# Designing a minibinder for an actinomycete oxidoreductase domain

The target is a pyridine nucleotide-disulphide oxidoreductase dimerisation domain-containing protein from Actinomycetes.

Target sequence: MFTTPELGRVGLSETEALHAGYGIRIATMPVSAIPRARTVGQLDGAWKAVVERGTDRILGAALHGRGSSEVIAVIHMAMLGDVPYQQLRDAVITHPTMAEGLQLLFSDAFLAP

Starting binder sequence: DEERRRYLLARGFTEADLDFLDALAANPEAARGFYEQMARNGGPGDPEEAQRLFSRYIDVSTDYLEEQAA

Folding the sequences together gives this model.
């Protein structure tokens, strides 16, 4: 059972994006997949992001888990810069950090077709 | 967290759903094949259903956390 983790949230929910007429892809990942979470023993939580089809821009995200209020800022800046999700997937983010999880979240393992 | 668990059960999650999600959280190695692991360990029957279960879990958990902050 996931417990009560820190929450970071930005942009549109899945429902909001669909209502606005976007074609979307959904990324979801348990925090336990993140090496830093395992190192510090803080495995509770999950991350979700909404990606726009065609442009590959991030429309929104909800992150629960250790450090989520800090990691959400990376997503927020990517959105402000119209940075497509691949830039986060392919970035060399410092290991080990919670932000490193963004590489996994947007990988083929967790971003659905 | 008994309160969060009750909240999730009230929103249509089954005990089996939550037990499965707890088991995956306890085994970080399973996270790389998360959706196939969910299906193999008694979750939804295919990876798409498993992803939808987890996505809904995140949405309902977000609602819970926002209510706690209010």
């Amino acid at each position: 059972m996931f417990t009560t983790p820190e929450l970071g949230r930005v942009g549109l929910s899945e429902t909001e994006a669909l209502h606005a007429g976007y074609g979307i892809r959904i990324a979801t990942m348990p925090v336990s997949a993140i090496p830093r979470a395992r190192t510090v023993g803080q495995l509770d939580g999950a991350w979700k992001a909404v990606v726009e089809r065609g442009t590959d821009r991030i429309l929104g995200a909800a992150l629960h888990g250790r450090g989520s209020s800090e990691v959400i800022a990376v997503i927020h800046m990517a959105m402000l810069g119209d940075v497509p999700y691949q830039q986060l997937r392919d970035a060399v983010i410092t290991h080990p950090t919670m932000a490193e999880g963004l590489q996994l979240l947007f990988s083929d393992a967790f971003l659905a077709p | 967290d008994e309160e969060r668990r009750r909240y999730l059960l009230a929103r249509g999650f089954t005990e089996a759903d939550l037990d499965f999600l707890d088991a995956l959280a306890a085994n970080p190695e399973a996270a790389r094949g998360f959706y196939e692991q969910m299906a193999r360990n008694g979750g939804p029957g295919d990876p798409e259903e498993a992803q939808r279960l987890f996505s809904r879990y995140i949405d309902v958990s977000t609602d819970y956390l926002e209510e706690q902050a209010a």

All structures and outcomes here are computed predictions, not measurements.

1. Is binding lost with tyrosine in place of the binder's Arg4 and Ile58, and leucine in place of Arg5? Yes, predicted binding falls far below that of the starting design, and no reliable complex emerges. The arginines had little or no contact, but Ile58 lay against the target's Thr28, Ala46 and Lys48, where a large ring may not fit.

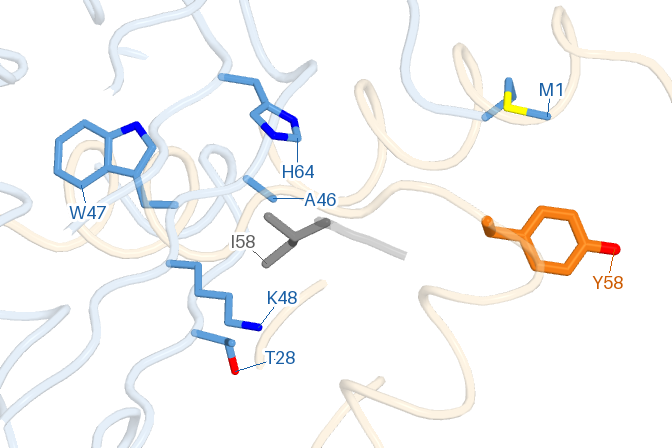
Tyrosine in place of Ile58, overlaid on the earlier pose near the target's Thr28, Ala46 and Lys48, with the old side chain gray, the new one orange and target residues blue. Throughout, dashed lines are the polar contacts of just the one model drawn; the description keeps to bonds found in a majority of the models.

2. Where does a design with tyrosine in place of Phe54 and phenylalanine in place of Thr62 land relative to the start? Above it in predicted binding, so both substitutions are kept. Phe62 gives up threonine's hydrogen bond to the target's His64 but spreads across Leu7, Arg9, Ala62 and His64. Tyr54 still covers the target's Thr28, Met29 and Pro30, though not Ala46. The broader nonpolar contact at 62 is a plausible cause, but neither change is tried alone.

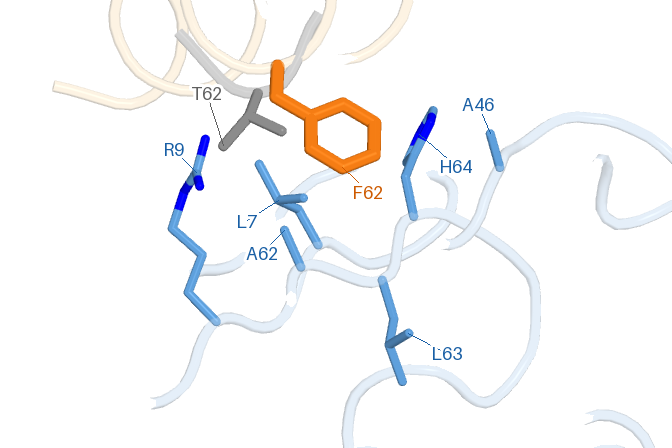
Phenylalanine in place of Thr62, with the target's Leu7, Arg9, Ala62 and His64.

3. How do glutamine in place of Pro28, isoleucine in place of Ala30 and aspartate in place of Ser55 alter the interaction? It is predicted to be greatly diminished, with no dependable docking. Pro28 and Ala30 only grazed the target, while Ser55 hydrogen-bonded to its Lys48. Aspartate there might be repelled by the target's nearby Glu14.

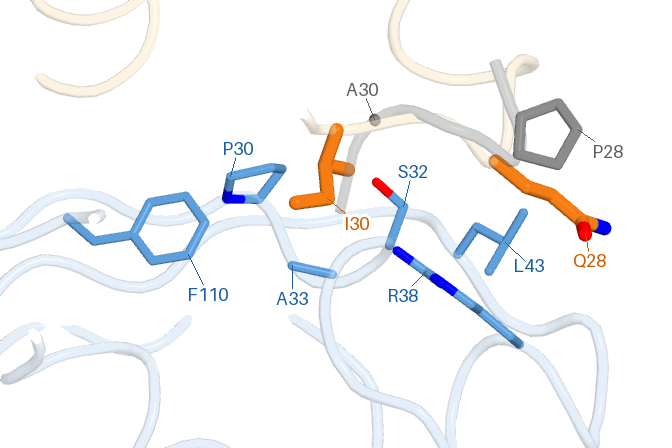
Isoleucine in place of Ala30 and glutamine in place of Pro28, near the target's Pro30, Ser32 and Arg38.

4. Do arginine in place of Ser55, glutamate in place of Asp63 and tryptophan in place of Glu66 strengthen the binder's hold? No, modelled binding gets weaker. Arg55 trades the hydrogen bond to the target's Lys48 for a salt bridge with Glu14 and contact with Ile26. Uncharged Trp66 loses the salt bridge to the target's Arg9, and Glu63 makes no lasting contact. The new ion pair apparently cannot cover the losses.

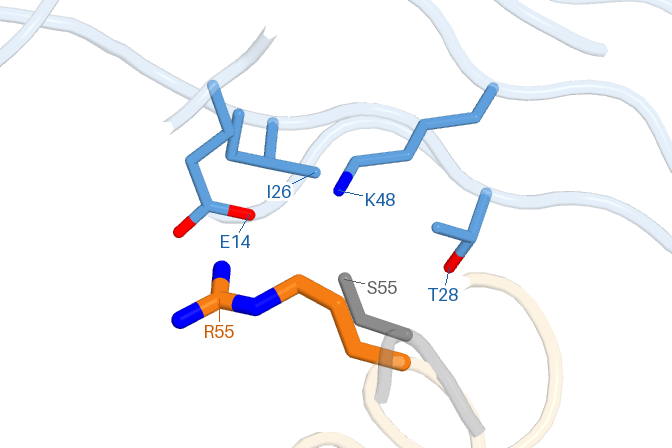
Arginine in place of Ser55, with the target's Glu14, Ile26 and Lys48.

5. Should glutamate in place of Ala25 and leucine in place of Phe34 be avoided? No, they boost predicted binding and are carried forward. Residue 25 gains a backbone hydrogen bond to the target's Ser32, though its new charge sits near Asp44. Leu34 keeps the target's Phe110 but loses Pro30, and the binder's Tyr35 loses its hydrogen bonds to the target's Thr28. These contacts do not readily explain the gain.

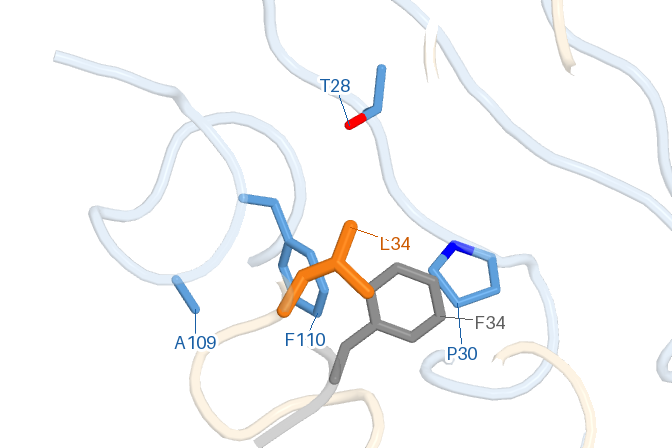
Leucine in place of Phe34, with the target's Pro30 and Phe110.

6. Is binding lost with tyrosine in place of Leu24, proline in place of Arg32 and phenylalanine in place of Gln51? No, it is predicted to rise, and this becomes the best design so far. Tyr24 reaches the target's Pro30, which leucine did not. Phe51 replaces glutamine's hydrogen bonds to the target's Ile26 and Thr28 with nonpolar contact, while still meeting Ala112. Pro32 has no regular partner. Rings covering greasy surface probably account for the gain.

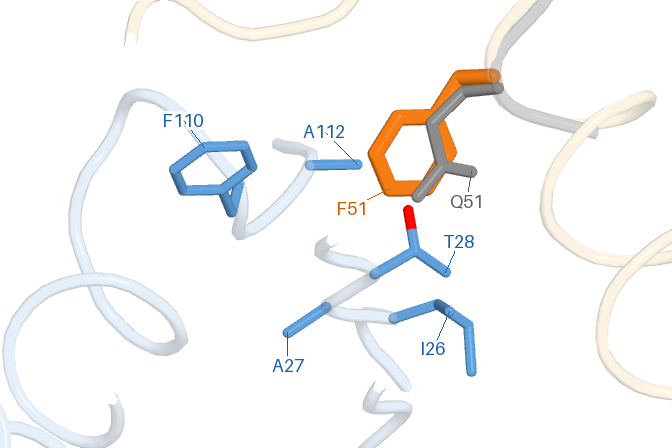
Phenylalanine in place of Gln51, with the target's Ile26, Thr28 and Ala112.

7. Where does a design with alanine in place of Pro28 and glutamate in place of Ser61 land? About level with the best design so far in predicted binding, and it is not adopted. Ala28 adds contact with the target's Pro30 and keeps a hydrogen bond to Arg38 that involves backbone atoms. Residue 61 stays clear of the target either way.

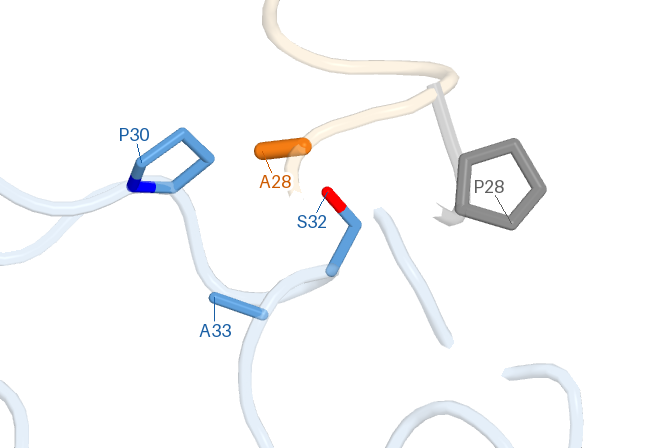
Alanine in place of Pro28, with the old binder overlaid on the new pose near the target's Pro30, Ser32 and Ala33.

8. How do phenylalanine in place of Leu8 and histidine in place of Leu21 alter the interaction? The prediction is that it weakens. Neither position engages the target before or after, yet the binder's Phe51 loses touch with the target's Thr28. The leucines may help hold the binder's own helices in position.

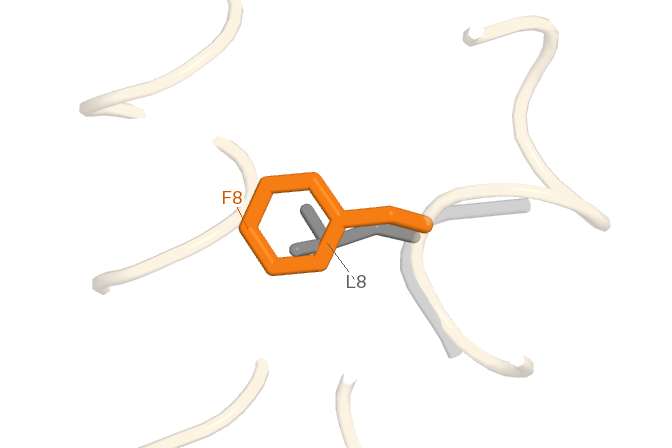
Phenylalanine in place of Leu8, with no target residue near enough to draw.

9. Do lysine in place of Arg52 and tyrosine in place of both Phe62 and Glu66 strengthen the hold? No, computed binding gets much weaker. Tyr62 keeps the ring's contacts and adds hydrogen bonding, including to the backbone of the target's Ala46. Tyr66, however, forfeits the salt bridge to the target's Arg9, and residue 52 stays out of contact. The lost charge pair, or the cost of burying a hydroxyl, may outweigh the new bonds.

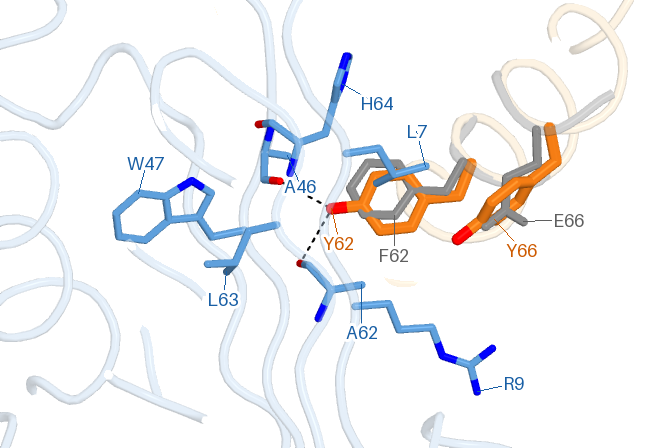
Tyrosine in place of Phe62 and Glu66, with the target's Leu7, Arg9, Ala46 and His64.

10. Should methionine in place of Tyr54 and tryptophan in place of Ser55 be avoided? As a pair, yes: predicted binding drops steeply and the binder's placement becomes uncertain. Tyr54 covered the target's Thr28, Met29 and Pro30, and Ser55 hydrogen-bonded to its Glu14 and Lys48. Flexible methionine lacks the flat face, and tryptophan is probably too bulky for serine's polar niche.

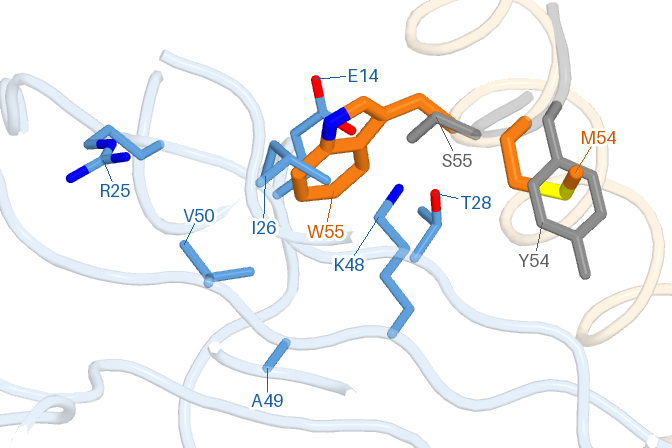
Tryptophan in place of Ser55 and methionine in place of Tyr54, overlaid on the earlier pose near the target's Glu14, Thr28 and Lys48.

11. Is binding lost with tyrosine in place of Pro28 and Pro32, and isoleucine in place of Tyr54? Yes, it is predicted to decline sharply, leaving no trustworthy complex. The ring at 54 is again removed from the target's Thr28 to Pro30 stretch. Pro32 had no partner, but added bulk at 28, which bonded to the target's Arg38, could also interfere.

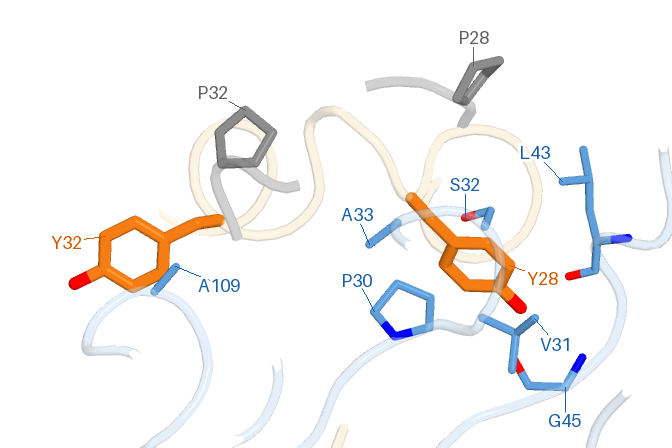
Tyrosine in place of Pro28 and Pro32, overlaid on the earlier pose near the target's Pro30, Ser32 and Ala109.

12. Where does a design with histidine in place of Tyr24 and tyrosine in place of Arg52 land? Far below the best design so far in modelled binding. The smaller, more polar His24 only brushes the target's Pro30, where tyrosine rested against it. Residue 52 has no partner in either form. Aromatic rings pair well with proline, so that loosened contact is the visible suspect.

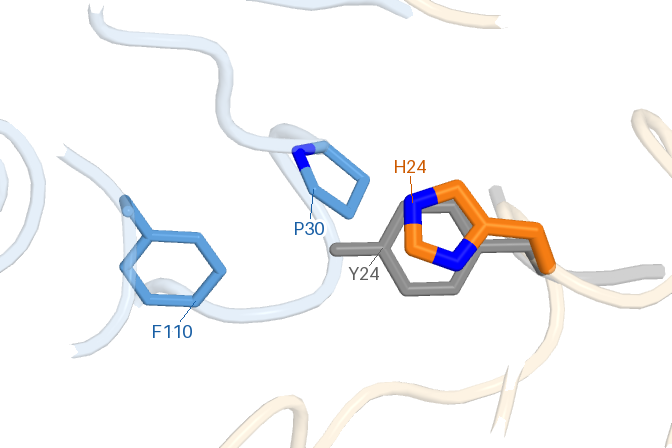
Histidine in place of Tyr24, with the target's Pro30 and Phe110.

13. How do lysine in place of Arg52, tryptophan in place of Asp59 and leucine in place of Glu66 alter the interaction? It is predicted to suffer badly, and no convincing arrangement is found. Arg52 was out of contact, but Asp59 and Glu66 formed salt bridges with the target's Lys48 and Arg9. Neither replacement can answer a positive charge.

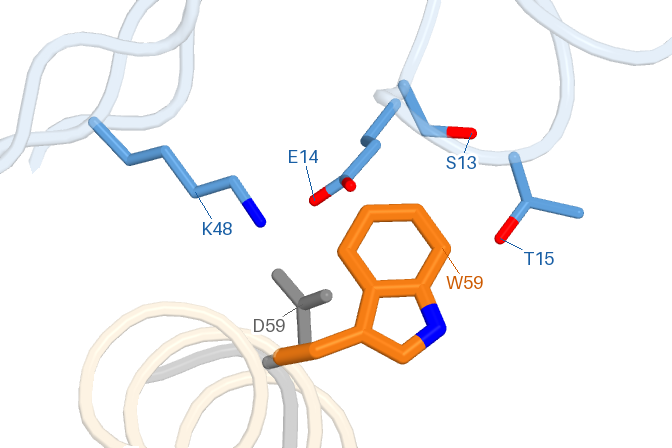
Tryptophan in place of Asp59, overlaid on the earlier pose near the target's Glu14 and Lys48.

14. Do tryptophan in place of Pro32, tyrosine in place of Gln37 and glutamate in place of Ser61 strengthen the hold? Yes, predicted binding improves, and all three are kept. Trp32 and Glu61 merely skim the target's Ala109 and His64, and Tyr37 stays clear. Elsewhere, the binder's Ala31 meets the target's Ala33, and Ser55 and Asp59 engage the target's Lys48 more fully. The benefit may come indirectly, from how the helices sit.

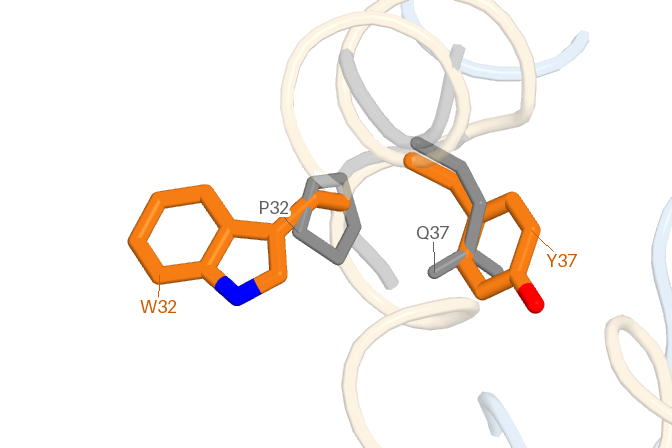
Tryptophan in place of Pro32 and tyrosine in place of Gln37, with no target residue near enough to draw.

15. Should leucine in place of Glu25 and Tyr54, with asparagine in place of Arg52, be avoided? Together, yes, as computed binding drops heavily. Leu25 preserves the contacts with the target's Pro30 and Ser32, and Asn52 loses only a faint touch on Glu14. Leu54 keeps the target's Thr28 but no longer reaches Pro30, which again suggests that this position needs a ring.

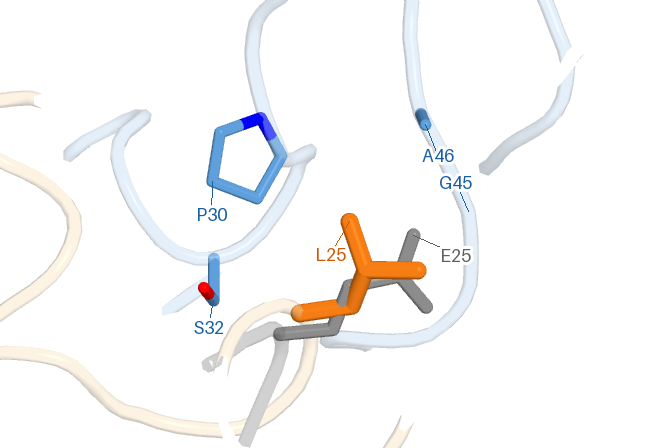
Leucine in place of Glu25, with the target's Pro30 and Ser32.

16. Is binding lost with tryptophan in place of Ala30 and lysine in place of Ile58? Yes, the predicted loss is large, with no reliable docking. Ala30 lay just at the target's surface, perhaps with little room to grow. Lys58 would bring a positive charge beside the target's Lys48, where isoleucine made nonpolar contact.

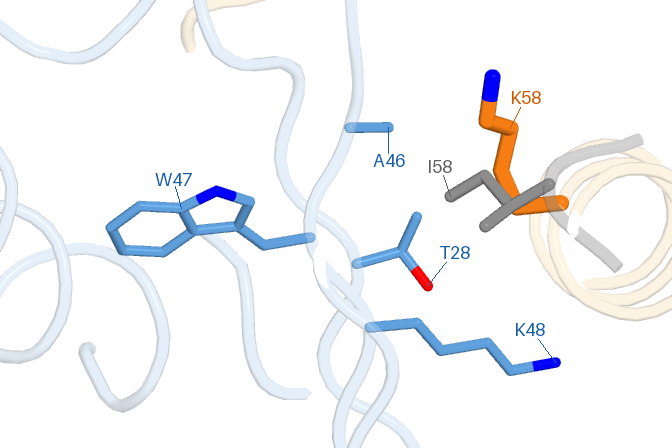
Lysine in place of Ile58, with the target's Thr28, Ala46 and Lys48.

17. Where does a design with proline in place of Ser55 and aspartate in place of Glu66 land? Far below the best design so far in predicted binding, without a credible complex. Proline lacks the hydroxyl that bonded to the target's Glu14 and Lys48, and it tends to kink helices. Aspartate keeps the charge but may be too short to reach the target's Arg9.

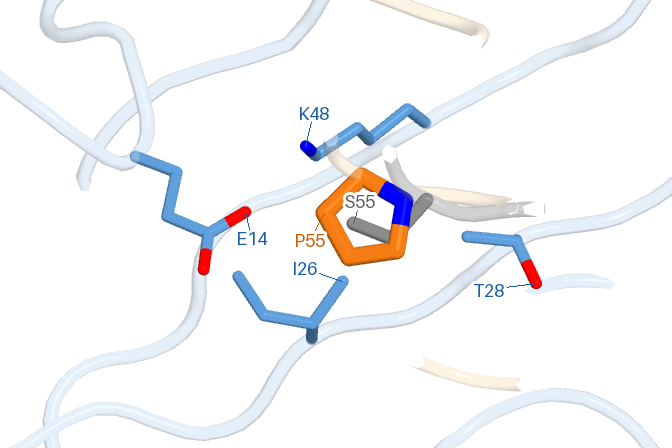
Proline in place of Ser55, overlaid on the earlier pose near the target's Glu14 and Lys48.

The best overall is design 14, which accumulates the substitutions of designs 2, 5, 6 and 14. It is predicted to bind far better than the start, with a confidently modelled interface.

Final binder sequence: DEERRRYLLARGFTEADLDFLDAYEANPEAAWGLYEYMARNGGPGDPEEAFRLYSRYIDVEFDYLEEQAA

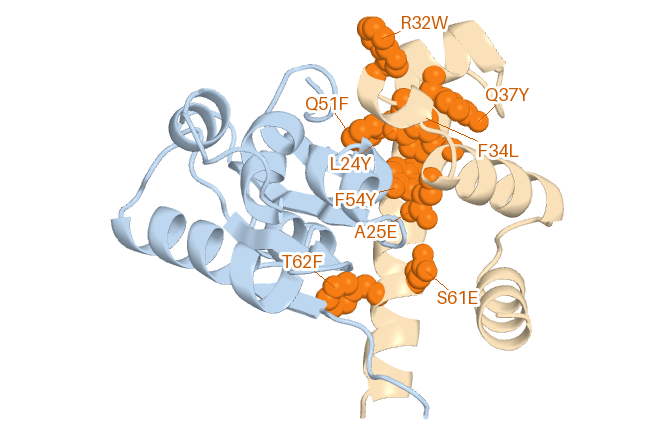
The whole final complex, with the target pale blue, the binder pale orange and side chains that differ from the start as orange spheres.

What does this target want from a binder? The predictions favor a last helix that lays nonpolar side chains along the target's strands: Phe51 over Ile26 and Thr28, Tyr54 over Thr28 and Pro30, compact Ile58 by Ala46, and Phe62 and Leu65 over Leu7 and His64. From an earlier helix, the binder's Tyr24 adds another ring against the target's Pro30. They also favor small, polar Ser55 by the target's Glu14 and Lys48, with Asp59 and Glu66 pairing with the target's Lys48 and Arg9.

They disfavor designs that remove the ring at binder position 54, enlarge 30, 55 or 58, drop the acids at 59 and 66, or replace Leu8 and Leu21. Since substitutions always came in groups, each of these preferences is an inference.